# Fitting a nanobody to a helical patch on a nucleotidyltransferase domain

The site on this Bacteroidota nucleotidyltransferase domain-containing protein posed a mixed chemical problem. One helix presented greasy side chains beside a glutamate, a serine and a threonine, with a methionine and an aspartate nearby. Covering hydrocarbon is generally favorable, but polar groups covered along with it lose their water and need new partners.

Target sequence: MLHDYVDICRELVLSTIDSNRYAVFLFGSRARGNHFPHSDIDIGLWGNEEMDARTMLDLEEALENSMIPYKVDLVDFKRTDESFRKVALENIVIWNSPPAFHWPLTTTTVH

Starting nanobody: QVQLQESGGGLVQAGGSLRLSCAASRSDLIILFMNWYRQPPGMQRELVATITDTGLTLYADSVKGRFTISRDRARNTVYLQMNSLKPEDTGVYYCNARIKDLRTGTKEAYWGQGTQVTVSS

This is the structural model for those sequences.
Amino acid sequence: MLHDYVDICRELVLSTIDSNRYAVFLFGSRARGNHFPHSDIDIGLWGNEEMDARTMLDLEEALENSMIPYKVDLVDFKRTDESFRKVALENIVIWNSPPAFHWPLTTTTVH
Amino acid sequence: QVQLQESGGGLVQAGGSLRLSCAASRSDLIILFMNWYRQPPGMQRELVATITDTGLTLYADSVKGRFTISRDRARNTVYLQMNSLKPEDTGVYYCNARIKDLRTGTKEAYWGQGTQVTVSS
């Protein structure tokens, strides 16, 4: 059974974070569809509070120890500035959106 | 108390087969993302196989085609079927799983205690 490594990455992240508290989404070149074959997997995490450090470290270790052959970049969007967010949110694939989470109006989702 | 228990290890001749099991200690614990690791004698622990919540699987190159990871959701158990065993497969096999506790809604990773697999030539 062959699987897309991005899908396995998604399941690992969603199995780790509290999906009631954090939006999770793919951004960057893989979301835009202009990536190279070995491009990083850029994953956004966004909640009302910064991601707990233990959870972030646990997730980073799990990804590092996985058989995913690409670099996976986890970005806590609570820690980013507005100019970064405007660019990053131009093309995203939403993996999780908590009911209380409000996406900026300028967010453009892709499939 | 959240516990993972491995079973199914033992001594087997090269070319033989074993099936390892990893079960959660309570029925309200849901195994989400699960890995089998092994630690050969005197070496570092290494990832052998992964199964995701929806059943996606990955294998280390050294075991592809010989090992199969699977799960039985009704029994809340994950298996590692090991065929065509070689002496280099010898080691302590650990399950490592992300578990959702339905009582609290929390998701945490747990390790089992390990089960010894010895493959003689």
């Amino acid at each position: 059974m062959l699987h897309d490594y991005v899908d396995i990455c998604r399941e690992l992240v969603l199995s780790t974070i509290d999906s009631n508290r954090y939006a999770v989404f793919l951004f960057g070149s893989r979301a835009r569809g202009n990536h190279f074959p070995h491009s990083d997997i850029d994953i956004g995490l966004w909640g009302n509070e910064e991601m707990d450090a233990r959870t972030m470290l646990d997730l980073e270790e799990a990804l590092e120890n996985s058989m995913i052959p690409y670099k996976v970049d986890l970005v806590d969007f609570k820690r980013t500035d507005e100019s970064f967010r405007k660019v990053a949110l131009e093309n995203i694939v939403i993996w999780n959106s908590p009911p209380a989470f409000h996406w900026p109006l300028t967010t453009t989702t892709v499939h | 108390q959240v516990q993972l228990q491995e079973s199914g290890g033992g001594l087997v001749q090269a070319g033989g087969s074993l099936r390892l099991s990893c079960a959660a200690s309570r029925s309200d614990l849901i195994i989400l993302f699960m890995n089998w690791y092994r630690q050969p004698p005197g070496m570092q622990r290494e990832l052998v196989a992964t199964i995701t919540d929806t059943g996606l699987t990955l294998y280390a190159d050294s075991v592809k085609g010989r090992f199969t990871i699977s799960r039985d959701r009704a029994r809340n158990t994950v298996y590692l079927q090991m065929n065509s065993l070689k002496p280099e497969d010898t080691g302590v096999y650990y399950c490592n799983a992300r578990i959702k506790d339905l009582r609290t809604g929390t998701k945490e990773a747990y390790w089992g205690q390990g089960t010894q697999v010895t493959v003689s030539s």

Every structure and binding effect described here was predicted by computation, and none was measured in a laboratory. Numbering runs sequentially along each chain, without an antibody scheme.

All three binding loops, or CDRs, took part in the starting model. CDR1 lay against the target helix from I8 to S15, CDR2 gathered around target I8 and E11, and CDR3 reached the end of that helix and target D58. The nanobody's framework added L47, which rested on target S66 and M67. Each mutant was made from, and compared with, the best design so far, called the parent.

## CDR1 and its neighbors along the target helix

The first mutant was L32H+Y59M. Binder L32 had rested against target S15, while binder Y59 had only grazed target M67. The result was a large predicted loss, and the nanobody could no longer be placed reliably. A rigid, polar histidine may have been a poor substitute for leucine, but either edit could have been responsible.

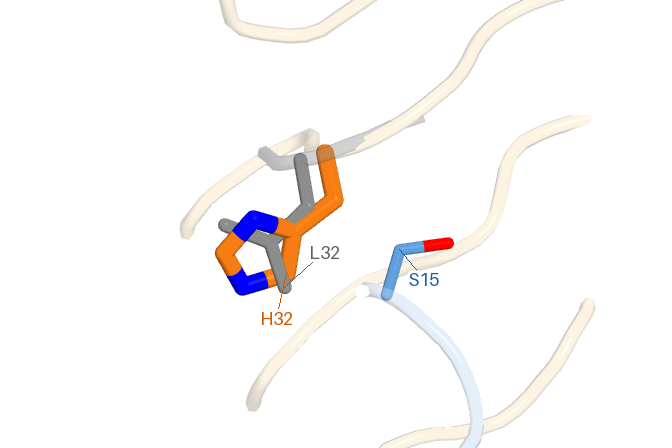
L32H is shown beside target S15, with the old side chain in gray, the new one in orange and the target in blue. The close-ups each come from a single predicted structure, whose polar contacts are dashed; a bond that most other predictions lack is treated as absent in the text.

T52V+R98K changed binder T52, which had touched target I8 and hydrogen-bonded to E11, and binder R98, which had lain against target S15 and T16 and formed a salt bridge with D58. A large predicted loss followed, with no dependable model of the complex. Valine keeps threonine's shape without its hydroxyl, and lysine keeps arginine's charge without its broad hydrogen-bonding head, so both edits may have weakened polar pairings.

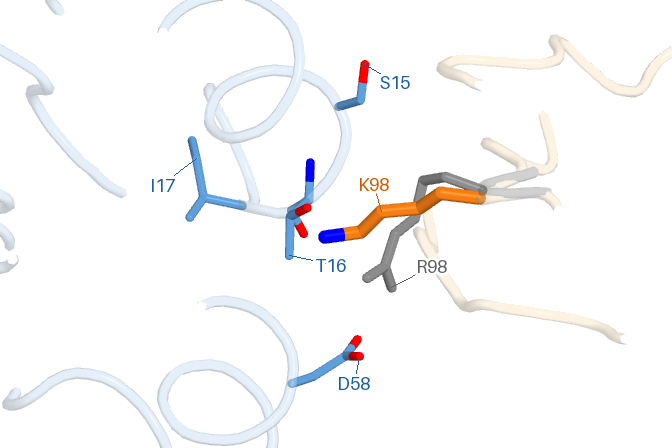
R98K is overlaid on the parent's pose near target S15, T16, I17 and D58.

In L32Q+T50Y, the edits fell on the leucine beside target S15 and a threonine that had brushed target M67. The predicted loss was large, and the binding orientation became uncertain. Glutamine's polarity or tyrosine's bulk could have been the cause, though the pair did not separate them.

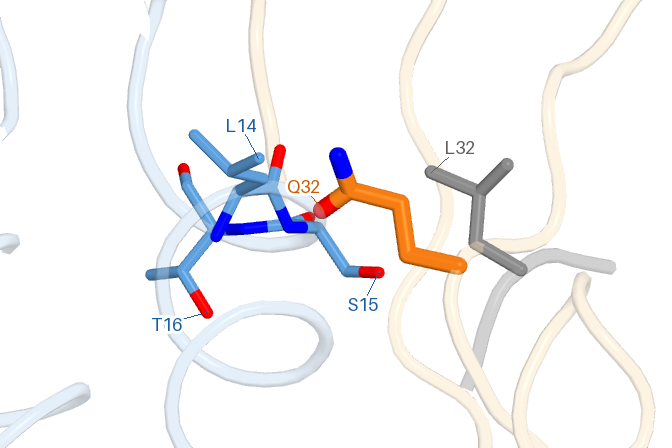
L32Q is overlaid on the parent's pose beside target L14, S15 and T16.

## CDR2 and the target glutamate

T52Q+T54K replaced two threonines that had each hydrogen-bonded to target E11. This mutant suffered a large predicted loss and had no convincing placement on the target. Lysine might seem a natural partner for glutamate, but long, flexible side chains probably could not reproduce the close geometry of the short hydroxyl-bearing ones.

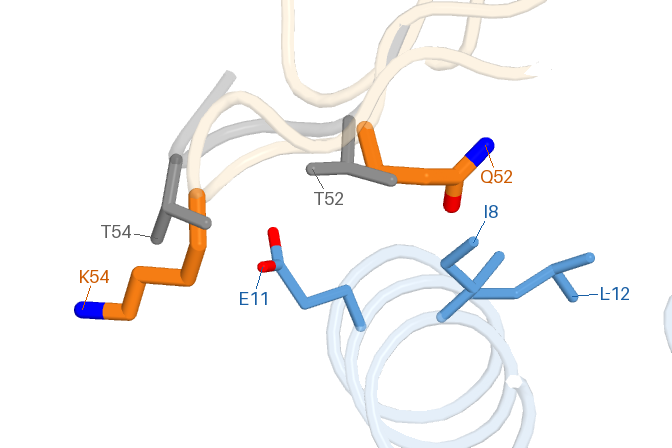
T52Q+T54K is superimposed on the parent's pose with target I8, E11 and L12.

Next came D53Y+K107H. Binder D53 had made a backbone hydrogen bond to target E11, and binder K107 had touched target S15 while bonding to the backbone of L14 and I17. The pair brought a large predicted loss, leaving no trustworthy contacts to inspect. Lysine suits the exposed carbonyls at the end of a helix, and the shorter, mostly neutral histidine may have served them poorly, although the tyrosine could also have contributed.

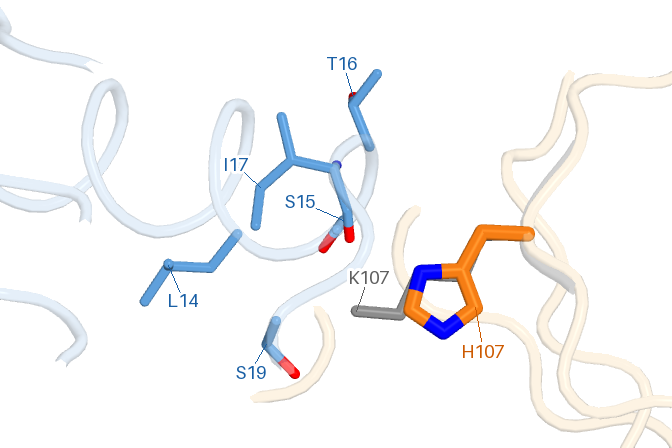
K107H is superimposed on the parent's pose near target L14, S15, I17 and S19.

D53S+T54L altered two residues with backbone hydrogen bonds to target E11, which binder T54 had also engaged through its side chain. There was a large predicted loss, and the complex could not be modelled with confidence. Leucine would have offered a carboxylate only hydrocarbon, a plausible penalty, but the effect of D53S remained unknown.

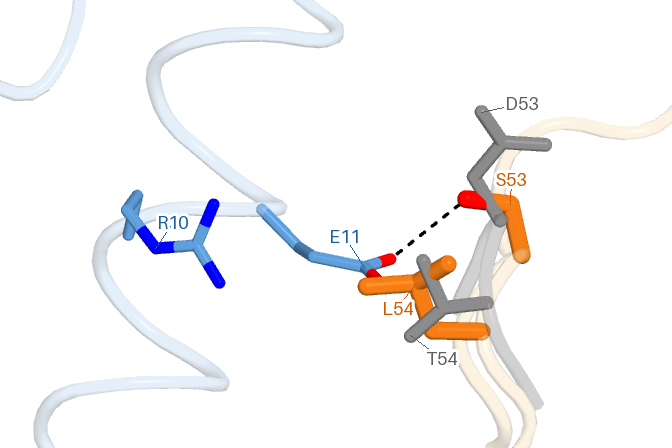
D53S+T54L appears with target R10 and E11.

L29I+T54S combined an edit at binder L29, which had no consistent target contact, with another at the threonine bonded to target E11. It produced a predicted gain and became the parent. Binder S54 kept both the backbone and side-chain hydrogen bonds but no longer pressed against the glutamate, and binder I29 made no regular contact. The hydroxyl therefore seemed to be the useful part of threonine, consistent with the lysine and leucine mutants, although the gain could have come from either edit.

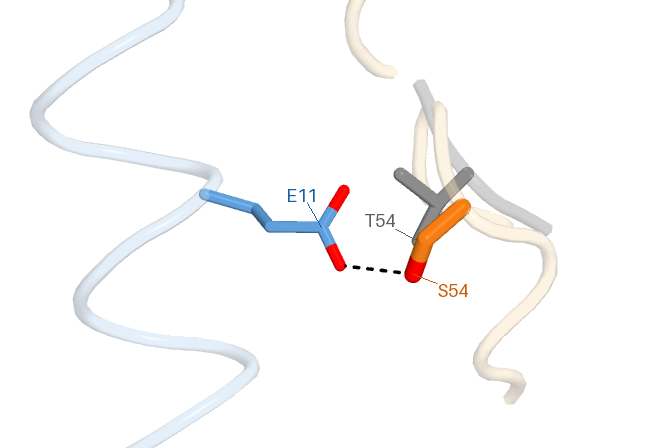
T54S appears next to target E11.

## The CDR3 arginine and the flanks of CDR2

D53E+R98H lengthened the aspartate whose backbone bonded to target E11 and replaced the arginine, which in this parent had touched target L12 and S15 and hydrogen-bonded to T16. The outcome was a predicted loss. Binder E53 kept the backbone bond, but H98 scarcely reached target T16. Binder F33 traded target I8 and E11 for S15, and binder L47 picked up target N65, suggesting that the nanobody had shifted across the site.

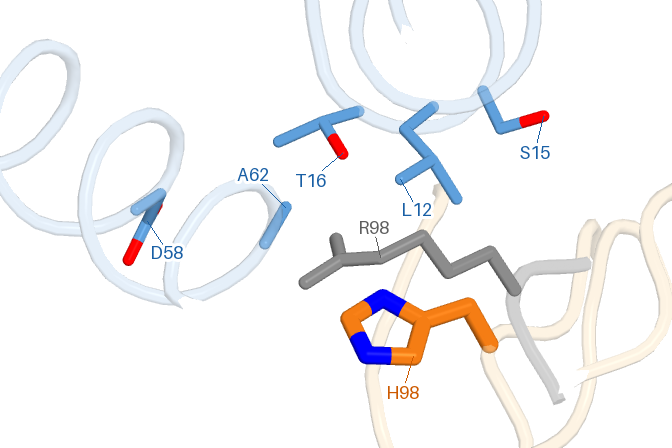
R98H is drawn among target L12, S15, T16, D58 and A62.

Y59L+R98E exchanged the tyrosine at the edge of target M67 and the arginine bonded to target T16. Its predicted loss was large, with no reliable arrangement of the two proteins. Placing a negative charge near target D58 probably caused repulsion, though Y59L was not tested alone.

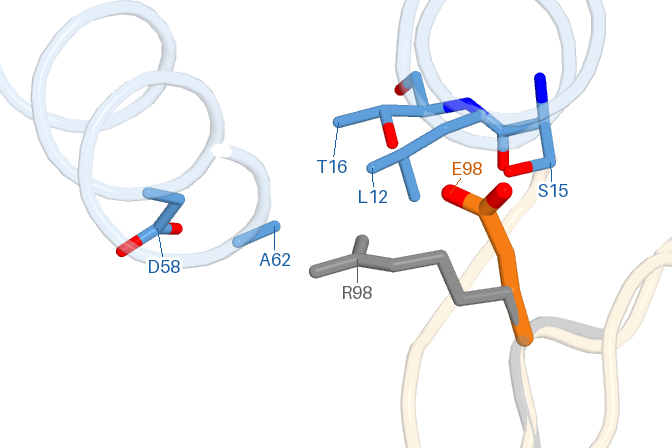
R98E is laid over the parent's pose with target L12, S15, T16, D58 and A62.

In L56F+Y59H, the old leucine had sat against target D7 and I8, and the old tyrosine had skimmed target M67. These edits led to a large predicted loss and left the nanobody's position unresolved. A phenyl ring may have fitted poorly against the helix, but no contacts were available to distinguish that from an effect of the histidine.

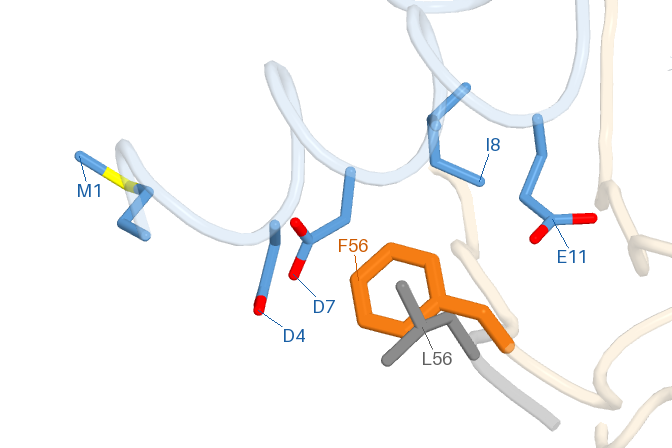
L56F is shown with target M1, D4, D7, I8 and E11.

## The hydrophobic patch and its polar borders

F33V changed only the phenylalanine that had spanned target I8, E11 and L12. On its own, it caused a large predicted loss. The valine reached only target L12, and binder T52 also lost contact with target I8. Hydrophobic character alone was apparently insufficient, and the ring's breadth probably served both to cover the helix and to seat CDR2 beside it.

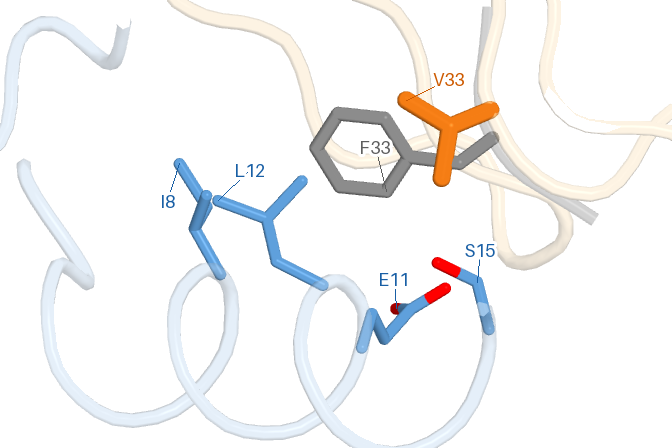
F33V faces target I8, E11, L12 and S15.

R98H was then made alone, replacing the arginine that had met target L12, S15 and T16. A large predicted loss resulted, without a credible bound structure. This isolated the importance of position 98, where histidine probably lacked the reach and charge required. The contacts did not explain why the same edit had cost less alongside D53E.

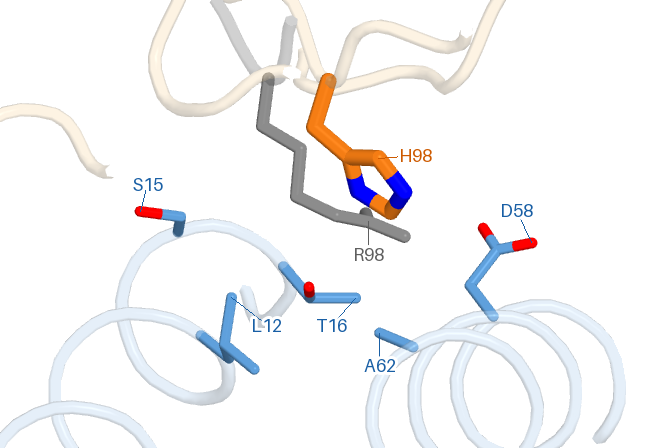
The single edit R98H is pictured with target L12, S15, T16, D58 and A62.

T52S+L58F edited the threonine against target I8 and E11 and the leucine among target H3, Y5, I8 and M67. The mutant showed a large predicted loss. Binder S52 still bonded to target E11 but lost I8, binder F58 kept the leucine's partners, and binder K107 lost a hydrogen bond that the parent had made to target S19. Threonine's methyl group may have mattered here, or the larger ring may have nudged the interface while keeping the same neighbors.

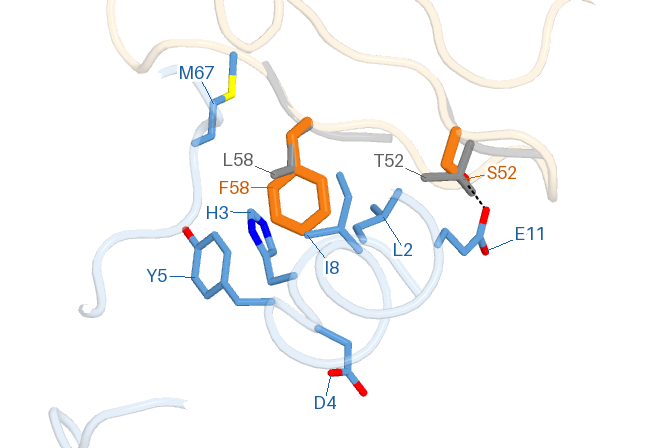
T52S+L58F is pictured with target residues including H3, Y5, I8, E11 and M67.

S54T+R98Y restored threonine where serine had bonded to target E11, and put tyrosine where arginine had bonded to target T16. Together they gave a large predicted loss and no well-defined complex. Since the starting design had formed an interface with T54, suspicion fell more on the rigid, uncharged tyrosine, although this mutant did not isolate it.

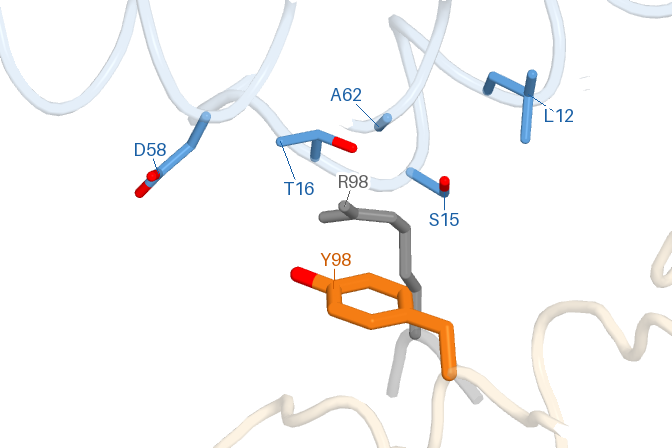
R98Y sits near target L12, S15, T16, D58 and A62.

## CDR1 and CDR3 around the rim

M34L+E108R changed one residue in CDR1 and one in CDR3, neither of which had touched the target consistently. A predicted gain followed, and both edits were carried into the new parent. Neither new residue made a lasting contact, so the interface offered no direct explanation. Leucine might have adjusted the packing behind binder F33, or the charge reversal might have suited this acidic target at a distance.

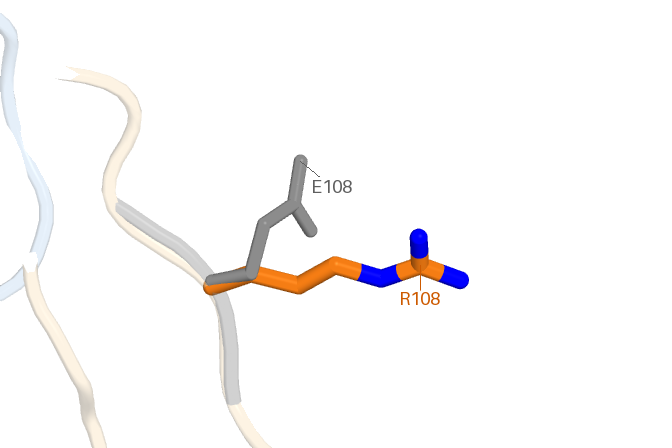
E108R is shown with no target residue close enough to be drawn.

K100L replaced a CDR3 lysine that had no regular partner on the target. This edit yielded a predicted gain, making the mutant the parent. The leucine found no steady partner either, so contacts did not account for the result, though an effect on loop shape was possible. Because the edit removed a positive charge, a simple rule that more positive charge helps would not fit.

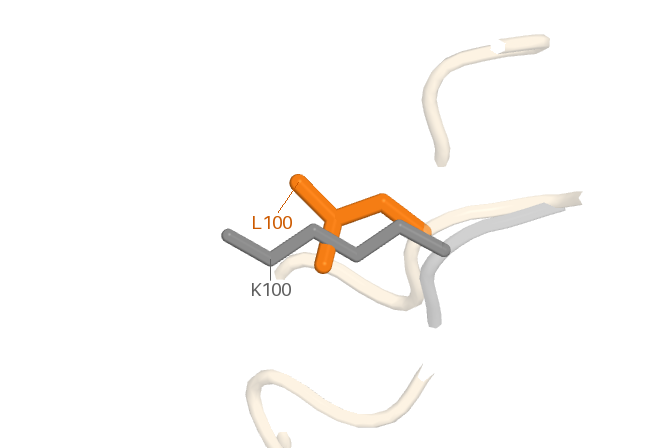
K100L is shown without target residues, as none lay near enough.

L32F enlarged the leucine that had leaned on target S15. The predicted loss was large. Phenylalanine still touched the same serine, so the contacts left the cause open. Together with the histidine and glutamine mutants, the result suggested that this position favored leucine's particular combination of size, shape and nonpolar character.

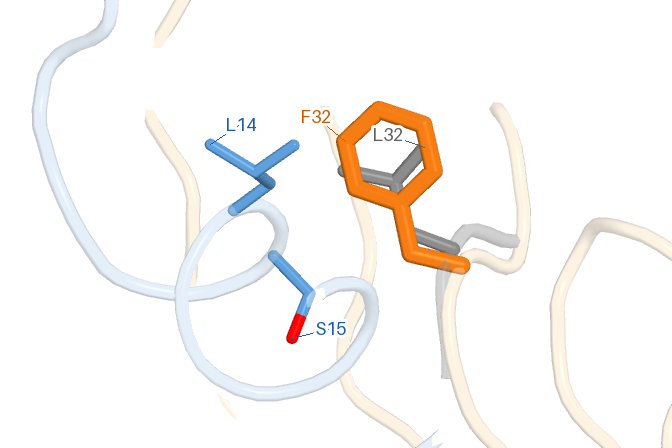
L32F lies beside target L14 and S15.

L32I+Y59P swapped that leucine against target S15 for its isomer, and the tyrosine at the fringe of target M67 for proline. It came out as a predicted loss. Both positions kept their contacts, and binder R98 gained packing against target T16, none of which explained the decline. Isoleucine's branching near the backbone or proline's rigidity may have strained the nanobody.

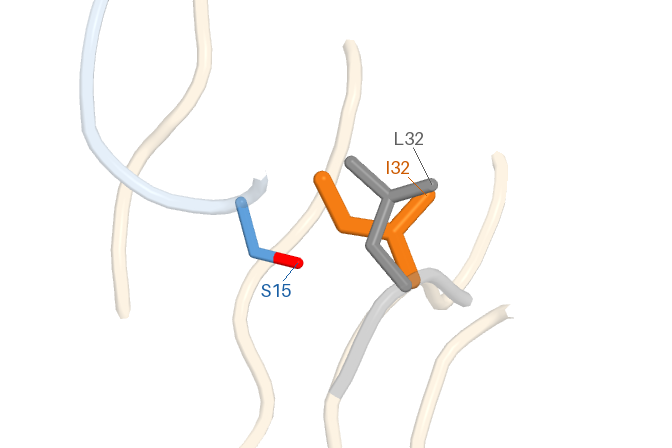
L32I is drawn against target S15.

## The whole interface

The best design overall was the parent established by K100L, carrying L29I+M34L+T54S+K100L+E108R. It showed a large predicted gain over the start and had a confidently modelled interface. Among its edited residues, only S54 touched the target consistently.

Final nanobody: QVQLQESGGGLVQAGGSLRLSCAASRSDIIILFLNWYRQPPGMQRELVATITDSGLTLYADSVKGRFTISRDRARNTVYLQMNSLKPEDTGVYYCNARILDLRTGTKRAYWGQGTQVTVSS

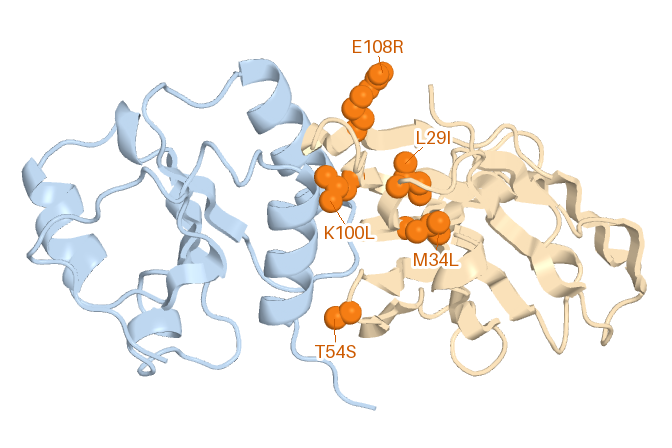
The final complex is shown with the target in pale blue, the binder in pale orange and the side chains that differ from the start as orange spheres.

On the hydrophobic patch, the predictions favored a broad aromatic ring at binder position 33, covering target I8, E11 and L12. Binder leucines surrounded it: L32 on target S15, L56 on target D7 and I8, and L58 on target Y5, I8 and M67. Binder L47 also contributed contacts but was never edited.

For target E11, the favored arrangement was CDR2 backbone hydrogen bonds plus short hydroxyl side chains, with threonine at binder position 52 and serine at 54. At the end of the helix, the predictions favored long, positive side chains. Binder R98 linked target T16 and D58, while binder K107 bonded to target S19 and the backbone of L14 and I17.

The clearest things to avoid, each shown by a single edit, were valine at binder position 33, histidine at 98 and phenylalanine at 32. Paired edits also argued, less directly, against removing the CDR2 hydroxyls, placing rings at 56 or 58, or replacing binder Y59 or K107, and every mutant lacking R98 fared worse. The predictions favored preserving this contact chemistry while varying the residues just outside it.